Scientist: The target is a DUF5082 domain-containing protein from Butyrivibrio: MNRSDKRSEIKKLDEQIKEFEAKIFKLEETYKEVKIHYNNIIKKVYEPQKAYDMSPFAVCGKEAQAEAEKYKERIVTELEKSLSDTSKFLSQIVVIKEKILKEKKDCEDKKKALETELDTIS

The starting antibody Fv, numbered sequentially along each chain, is: VH: EVQLVQSGAEVKKPGSSVKVSCKASGGTFSNVIFSWVRQAPGQGLEWMGAIIPNWSYMNYAQKFQGRVTITADESTSTAYMELSSLRSEDTAVYYCARHIFDPQEPDYWGQGTLVTVSS VL: NFMLTQPHSVSESPGKTVTISCTRSSGDIGRWDVQWYQQRPGSAPTTVIYENDGRSSGVPDRFSGSIDSSSNSASLTISGLKTEDEADYYCQSDDFIVSGEVFGGGTKLTVL

This is the structural model for those sequences.
């Protein structure tokens, strides 16, 4: 590979690195946005729902309280499942970003090697 | 509240391997990352690697690449770290830490496992 | 990779305020969450600050965390110092496994 070919390859690698950086930035923004909504759901929906006291339904009988407790348990379980799925999505974003960072690192290493070759030629 | 309980202290010969366990209990719907960090006597904290169990995704610090293996068993909520080809410089307290995506929950640390490598 | 640099030690009198810095060598400190851990002698680390400025349960509000993009640093500030605050303090950058979790070298806080 002559010097002109090496400079052309470096330019191609620079373009690839910029594309990876743009994808990483978008993943980071998506992560932050989803995490804000996740926190809001925990604080404004899940915690109040889990803490809600069904004992006042005992006024309508022990069977009425028992039915209210079952209903609450079902809602809390579904919320917990939805929140677990959301945290899995957050961890998926982390894994995708990690893979892109590795690809960017590989391009950077190849670029550095070519730059070194250009500095050492005759 | 999340608790991380690690396996007991170990004394090892150079060239052998050690496998430390970390059992998590408590917690909620959060997905987790298990990290392994060590601290040699009188030294600071040194990251070794981590696992995201849901995706079977592991990454290791370059220094330990090839010697460390991190695994997890989700059915028992237990993470494992195995360090091979032990040297005297590997004498340290080994900590597991659990990183939780829940925005109002801090990371949790295990109690530490002393691994002593001596002849 | 990057480094997090902390002062080796800081000291201050009871009742006063101390700030422990954590400077990032490359990349923007504001892009990743910073954690602060307290480690008393013979004990495991415990989280005192997470996600830059969140206090762990049971941590007094005199502990606070902040980020300064202009100096590319994080800070742990402890006001109303008490002798029980004597410990080693570590900063750590959070969120992504490929870059590795990076710990600062630790800062020994002495309350005189």
């Amino acid at each position: 590979m002559n010097r002109s070919d090496k400079r052309s390859e470096i330019k191609k690698l620079d373009e690839q690195i910029k594309e990876f950086e743009a994808k990483i930035f978008k993943l980071e923004e998506t992560y932050k946005e989803v995490k804000i909504h996740y926190n809001n759901i925990i604080k404004k929906v899940y915690e109040p729902q889990k803490a809600y006291d069904m004992s006042p339904f005992a006024v309508c009988g022990k069977e009425a309280q028992a039915e209210a407790e079952k209903y609450k348990e079902r809602i809390v379980t579904e919320l917990e499942k939805s929140l677990s799925d959301t945290s899995k999505f957050l961890s998926q974003i982390v894994v995708i970003k990690e893979k892109i960072l590795k690809e960017k690192k590989d391009c950077e290493d190849k670029k550095k090697a070519l730059e070194t070759e250009l500095d050492t030629i005759s | 509240e999340v608790q991380l309980v690690q396996s007991g202290a170990e004394v090892k010969k150079p060239g052998s391997s050690v496998k430390v366990s970390c059992k998590a209990s408590g917690g909620t719907f959060s997905n987790v990352i298990f990290s392994w960090v060590r601290q040699a006597p009188g030294q600071g904290l040194e990251w070794m690697g981590a696992i995201i169990p849901n995706w079977s995704y592991m990454n290791y610090a370059q220094k330990f690449q090839g010697r460390v293996t991190i695994t997890a068993d989700e059915s028992t909520s237990t993470a494992y770290m195995e360090l091979s080809s032990l040297r005297s410089e590997d004498t340290a307290v080994y900590y597991c830490a659990r990183h939780i995506f829940d925005p109002q929950e801090p990371d949790y640390w295990g109690q530490g496992t002393l691994v002593t490598v001596s002849s | 990779n990057f480094m997090l640099t902390q002062p080796h030690s800081v000291s201050e009198s009871p009742g006063k305020t101390v700030t422990i810095s954590c400077t990032r060598s490359s990349g923007d400190i504001g892009r990743w969450d910073v954690q602060w851990y307290q480690q008393r002698p013979g004990s495991a680390p415990t989280t005192v600050i997470y996600e830059n400025d969140g206090r762990s349960s049971g941590v007094p509000d005199r502990f606070s965390g902040s980020i300064d993009s202009s100096s590319n640093s994080a800070s742990l500030t402890i006001s109303g110092l008490k002798t029980e605050d004597e410990a080693d303090y570590y900063c750590q950058s959070d969120d992504f496994i490929v870059s590795g979790e990076v710990f600062g070298g630790g800062t020994k806080l002495t309350v005189l």

All structures and binding effects here are computed predictions, not measurements.

What does VH N31Y do?

Colleague: Computed binding goes down. In CDR-H1, the asparagine hydrogen-bonds to target S87 and S91 and rests against K88. Tyrosine may be too large for that polar spot, though its placement is uncertain.

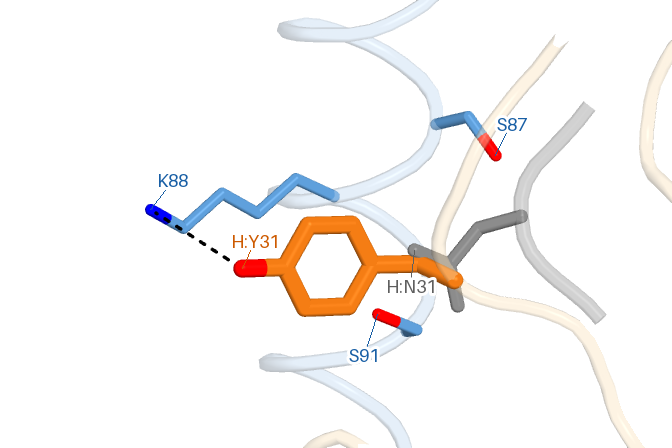
VH N31Y beside target S87, K88 and S91, with the old side chain gray, the new orange and target residues blue. These views use one predicted model apiece and draw its polar contacts as dashes; the text goes by what most predictions agree on, which may be fewer bonds.

Scientist: And VL I97S, in CDR-L3?

Colleague: Computed binding goes up, making this the incumbent. Isoleucine has no steady contact, whereas serine hydrogen-bonds to target E98, a plausible source of the gain. Elsewhere, VL F96 reaches target E28, while VH F29 leaves target Y46, E80 and L83.

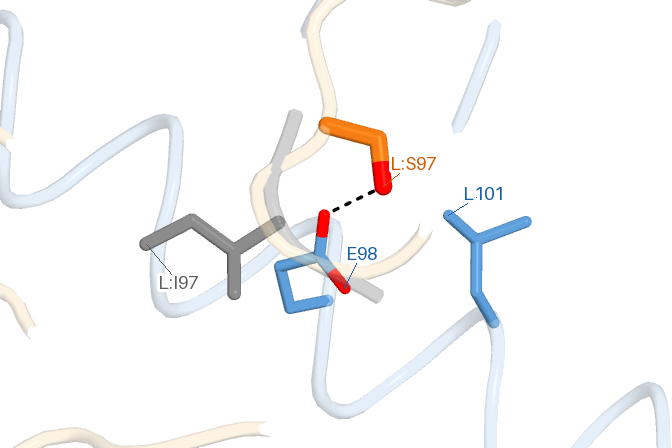
VL I97S with target E98 and L101.

Scientist: What about VH I52V, in CDR-H2?

Colleague: Computed binding drops sharply. Isoleucine only grazes target V94 and V95, and valine cannot be placed reliably, so the contacts don't explain the loss.

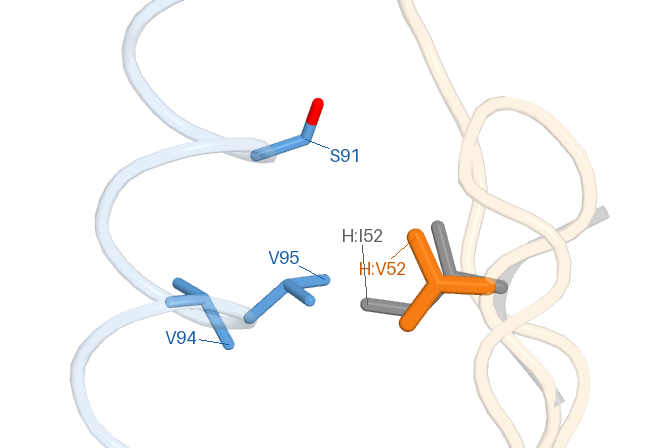
VH I52V with target S91, V94 and V95.

Scientist: How does VH P103A + VL R31Y fare?

Colleague: It sends computed binding far down. The CDR-H3 proline lies against target K35 and N39, and the CDR-L1 arginine forms salt bridges with target E28 and E29. Neither replacement has a dependable position. Tyrosine lacks the complementary charge, but either edit could be responsible.

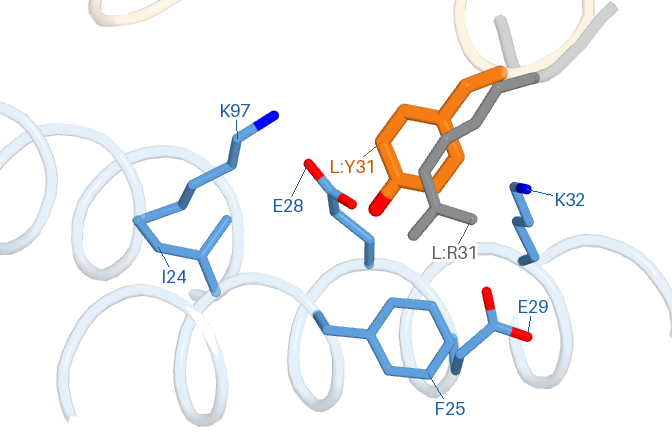
VL R31Y, overlaid on the earlier pose, near target F25, E28, E29 and K32.

Scientist: And VH P103E + VL F96V?

Colleague: Computed binding falls steeply. The CDR-L3 phenylalanine nestles among target E28, Y31, I93, V94 and K97, a space valine probably cannot fill. The new contacts are uncertain, and replacing proline may also cost.

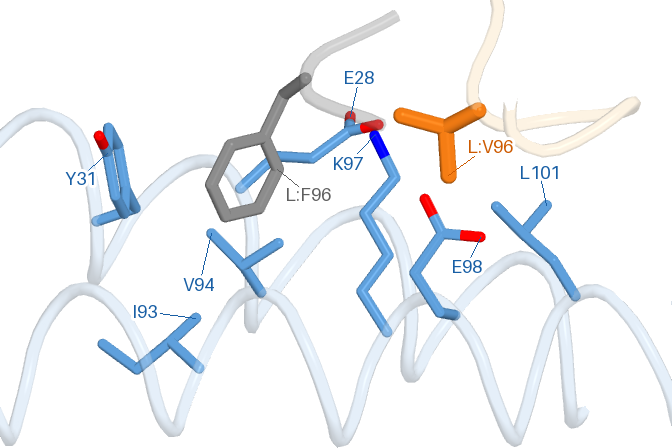
VL F96V, overlaid on the earlier pose, near target Y31, I93, V94 and K97.

Scientist: What happens with VH N59Y + VL F96Q?

Colleague: Again, computed binding goes far down. VH N59, in CDR-H2, only brushes target E98 and K102. Polar glutamine may suit the phenylalanine's largely hydrophobic site poorly, but neither new residue is placed confidently, and their effects cannot be separated.

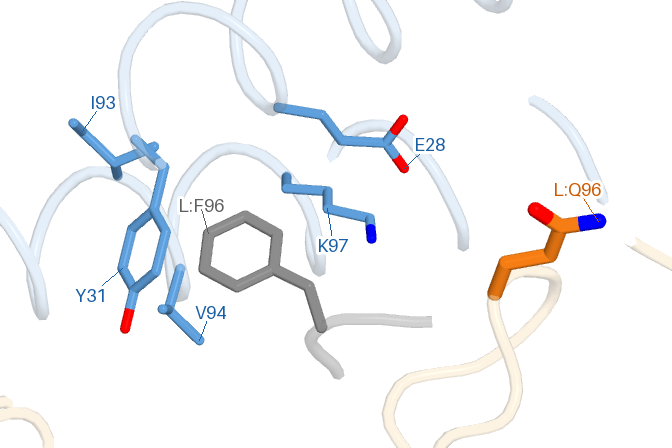
VL F96Q, overlaid on the earlier pose, near target Y31, I93, V94 and K97.

Scientist: And VH M58T + VL V98L?

Colleague: Computed binding goes up, and both edits join the incumbent. In CDR-H2, threonine gives up methionine's faint touch on target K102. Leucine, like valine, leans on target E98, though without the backbone hydrogen bond. Elsewhere, VH D102 gains a hydrogen bond to target Y38 and VH P103 reaches target I42, while contacts with target F25 and Y31 are lost. Neither edit clearly explains the gain.

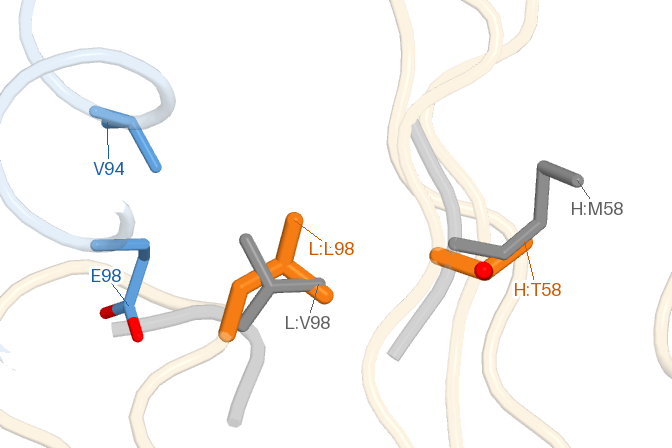
VL V98L + VH M58T with target V94 and E98.

Scientist: What does VH Y57F + P103I give?

Colleague: A large fall in computed binding. The CDR-H2 tyrosine lies along target V95, E98 and K99, and the proline against target Y38, N39 and I42. Losing the hydroxyl or proline's backbone constraint could matter, but the new geometry is unresolved.

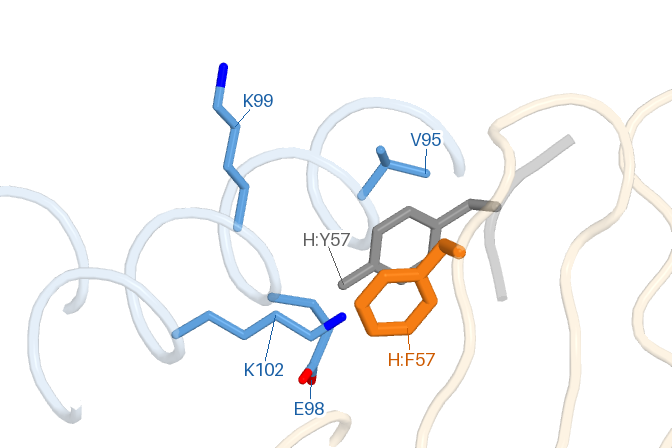
VH Y57F with target V95, E98, K99 and K102.

Scientist: How about VH I100S + D102A, in CDR-H3?

Colleague: Computed binding rises, so the incumbent takes both. VH position 100 makes no steady contact either way. Alanine keeps touching target Y38 but loses aspartate's hydrogen bonds to Y38 and S87, while VH F101 gains a backbone hydrogen bond to target K35. Perhaps the loop settles better, or avoids burying a charge.

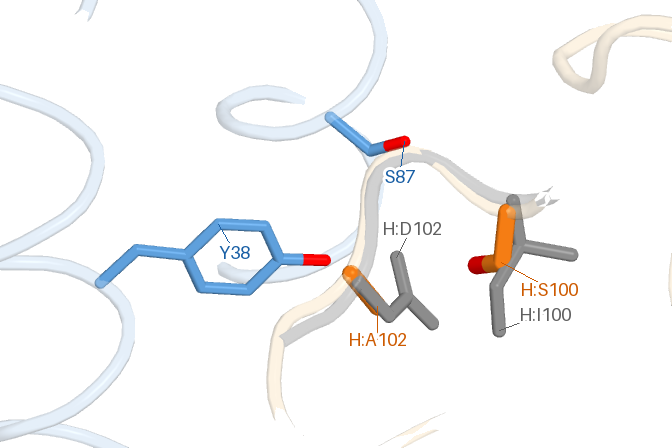
VH D102A + I100S with target Y38 and S87.

Scientist: And the trial of VH N31S + P103K?

Colleague: Computed binding goes down heavily. Serine keeps a backbone hydrogen bond with target S87 but loses asparagine's bond to S91 and contact with K88. Lysine merely skims target Y38, N39 and I42, where proline sits closely. Both losses plausibly contribute, despite renewed contacts from VH F29.

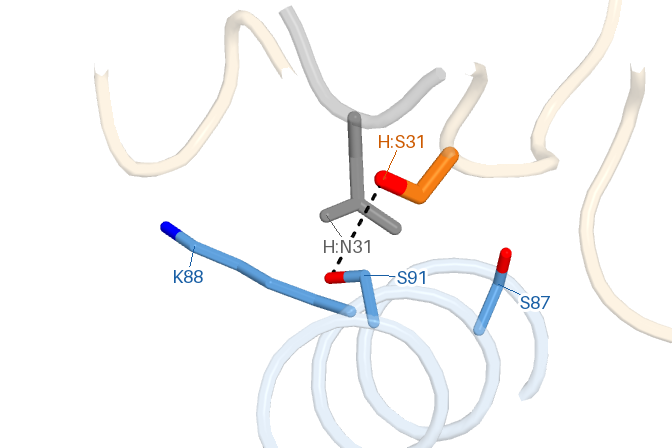
VH N31S with target S87, K88 and S91.

Scientist: What about VH Y57T + F101L?

Colleague: That takes computed binding far down. Threonine keeps target V95 but loses E98, K99 and a hydrogen bond to K102. Leucine retains target L90 and S91 but loses V94 and the backbone bond to K35. Both smaller residues seem to cover less of the helical surface.

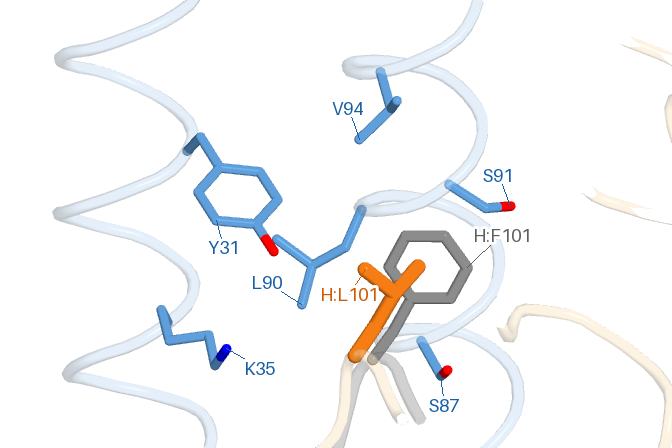
VH F101L with target K35, L90, S91 and V94.

Scientist: And VH Y57T + VL S97G?

Colleague: Computed binding is about level, and the incumbent stays. Threonine again holds only target V95, and glycine loses serine's hydrogen bond to target E98. New contacts may compensate, from VH I52 to target V94 and VL F96 to target K97. This suggests, without proving it, that VH F101L is the previous trial's costlier edit.

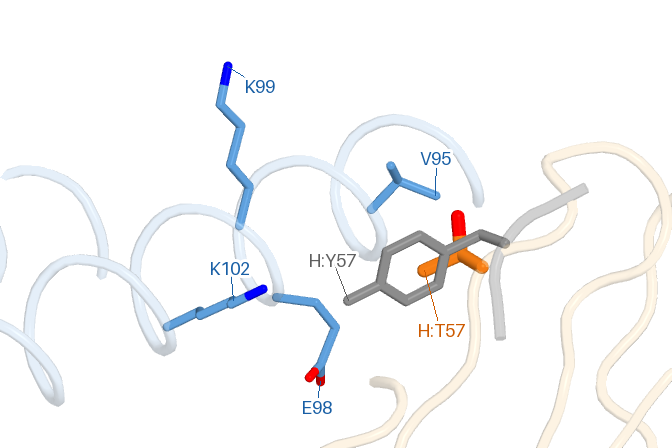
VH Y57T with target V95, E98, K99 and K102.

Scientist: What comes of VH A102W + VL L98H?

Colleague: Computed binding drops a long way. Tryptophan trades alanine's contact with target Y38 for I42, Y46, E80, L83 and S84, while histidine loses leucine's hold on target E98. VH N31 and Y57 also lose hydrogen bonds, so the added bulk may displace the binder.

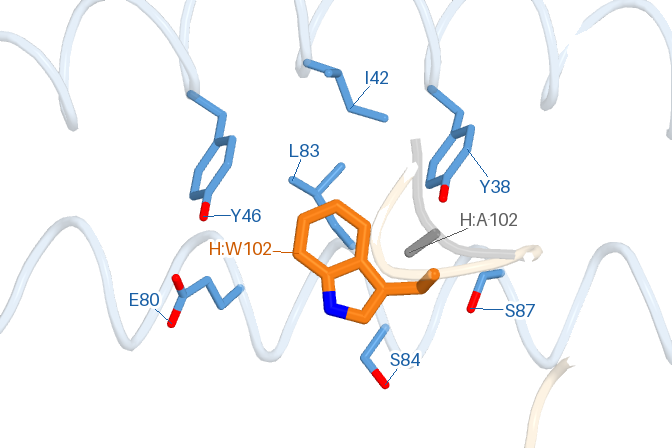
VH A102W, with the old binder overlaid on the new pose, near target Y38, I42, Y46 and L83.

Scientist: And VH F101T + A102Y?

Colleague: Computed binding goes down sharply. Threonine hydrogen-bonds to target S87 but abandons phenylalanine's contacts with K35, L90, S91 and V94. Tyrosine touches target S87 as well as Y38, which probably cannot repay the lost hydrophobic packing.

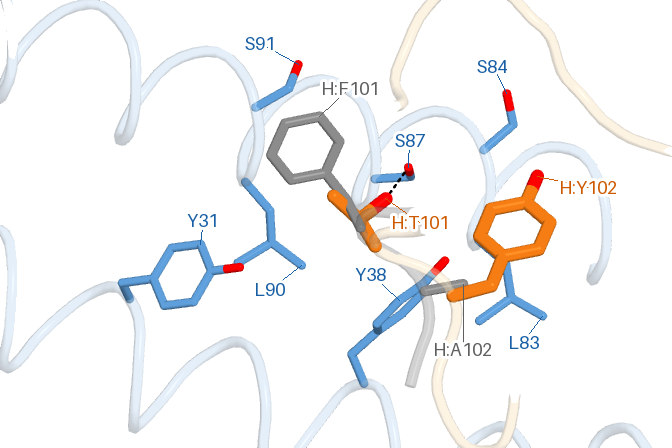
VH F101T + A102Y with target Y38, S87, L90 and S91.

Scientist: How does VH P103G + VL S97G compare?

Colleague: Computed binding goes down. Proline's contacts with target K35, Y38, N39 and I42 vanish, as does serine's bond to target E98. The glycines may loosen both loops, outweighing new salt bridges from VL D33 and E51 to target K35.

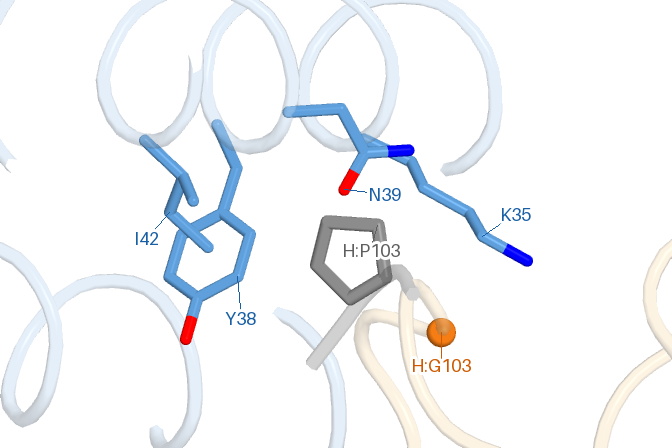
VH P103G with target K35, Y38, N39 and I42.

Scientist: And VH F101W + VL S97N?

Colleague: The fall in computed binding is large. Tryptophan hydrogen-bonds to target Y31 and keeps L90 and S91, but loses V94 and K35. Asparagine touches target L101 instead of K97 and E98. VH A102 and P103 also lose contacts, so the bigger ring may disturb its loop, though either edit could contribute.

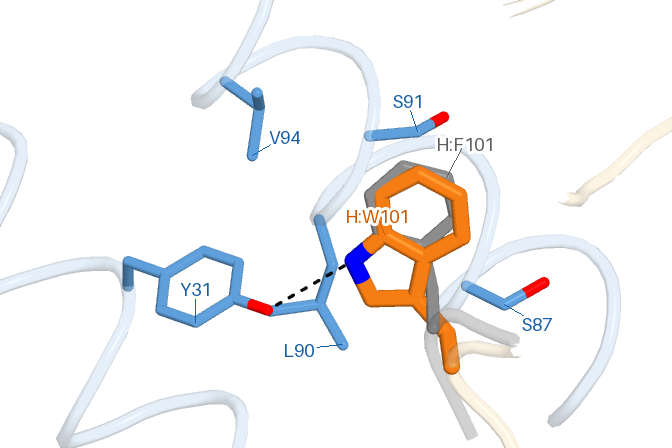
VH F101W with target Y31, L90, S91 and V94.

Scientist: Which design ranks highest overall?

Colleague: The incumbent carrying VH M58T + I100S + D102A and VL I97S + V98L, with computed binding far above the start: VH: EVQLVQSGAEVKKPGSSVKVSCKASGGTFSNVIFSWVRQAPGQGLEWMGAIIPNWSYTNYAQKFQGRVTITADESTSTAYMELSSLRSEDTAVYYCARHSFAPQEPDYWGQGTLVTVSS VL: NFMLTQPHSVSESPGKTVTISCTRSSGDIGRWDVQWYQQRPGSAPTTVIYENDGRSSGVPDRFSGSIDSSSNSASLTISGLKTEDEADYYCQSDDFSLSGEVFGGGTKLTVL

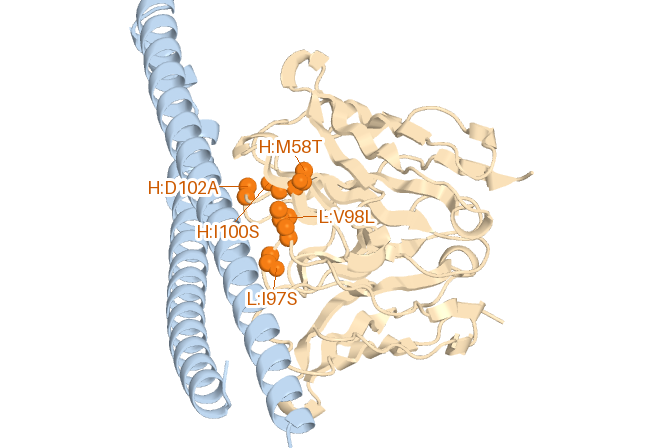
The final complex, target pale blue and binder pale orange, with side chains that differ from the start as orange spheres.

Scientist: What does this target want from a binder?

Colleague: The predictions favor phenylalanines against its helices, with VH F101 on target L90, S91 and V94, and VL F96 on target Y31, I93 and V94. Beside target Y38, they favor compact VH A102 and rigid VH P103.

Around that core, VH N31 and W55 hydrogen-bond to target S91, and positive VL R31 pairs with target E28 and E29. Target E98 meets a small hydroxyl at VL S97 and leucine at VL 98. VH Y57 covers target V95, E98 and K99, but appears replaceable in at least one combination.

The predictions argue against resizing the phenylalanines, replacing the proline or VH N31, putting aromatic bulk at VH 102, or shortening VH I52. Most of those cautions rest on paired edits, so individual effects remain inferences.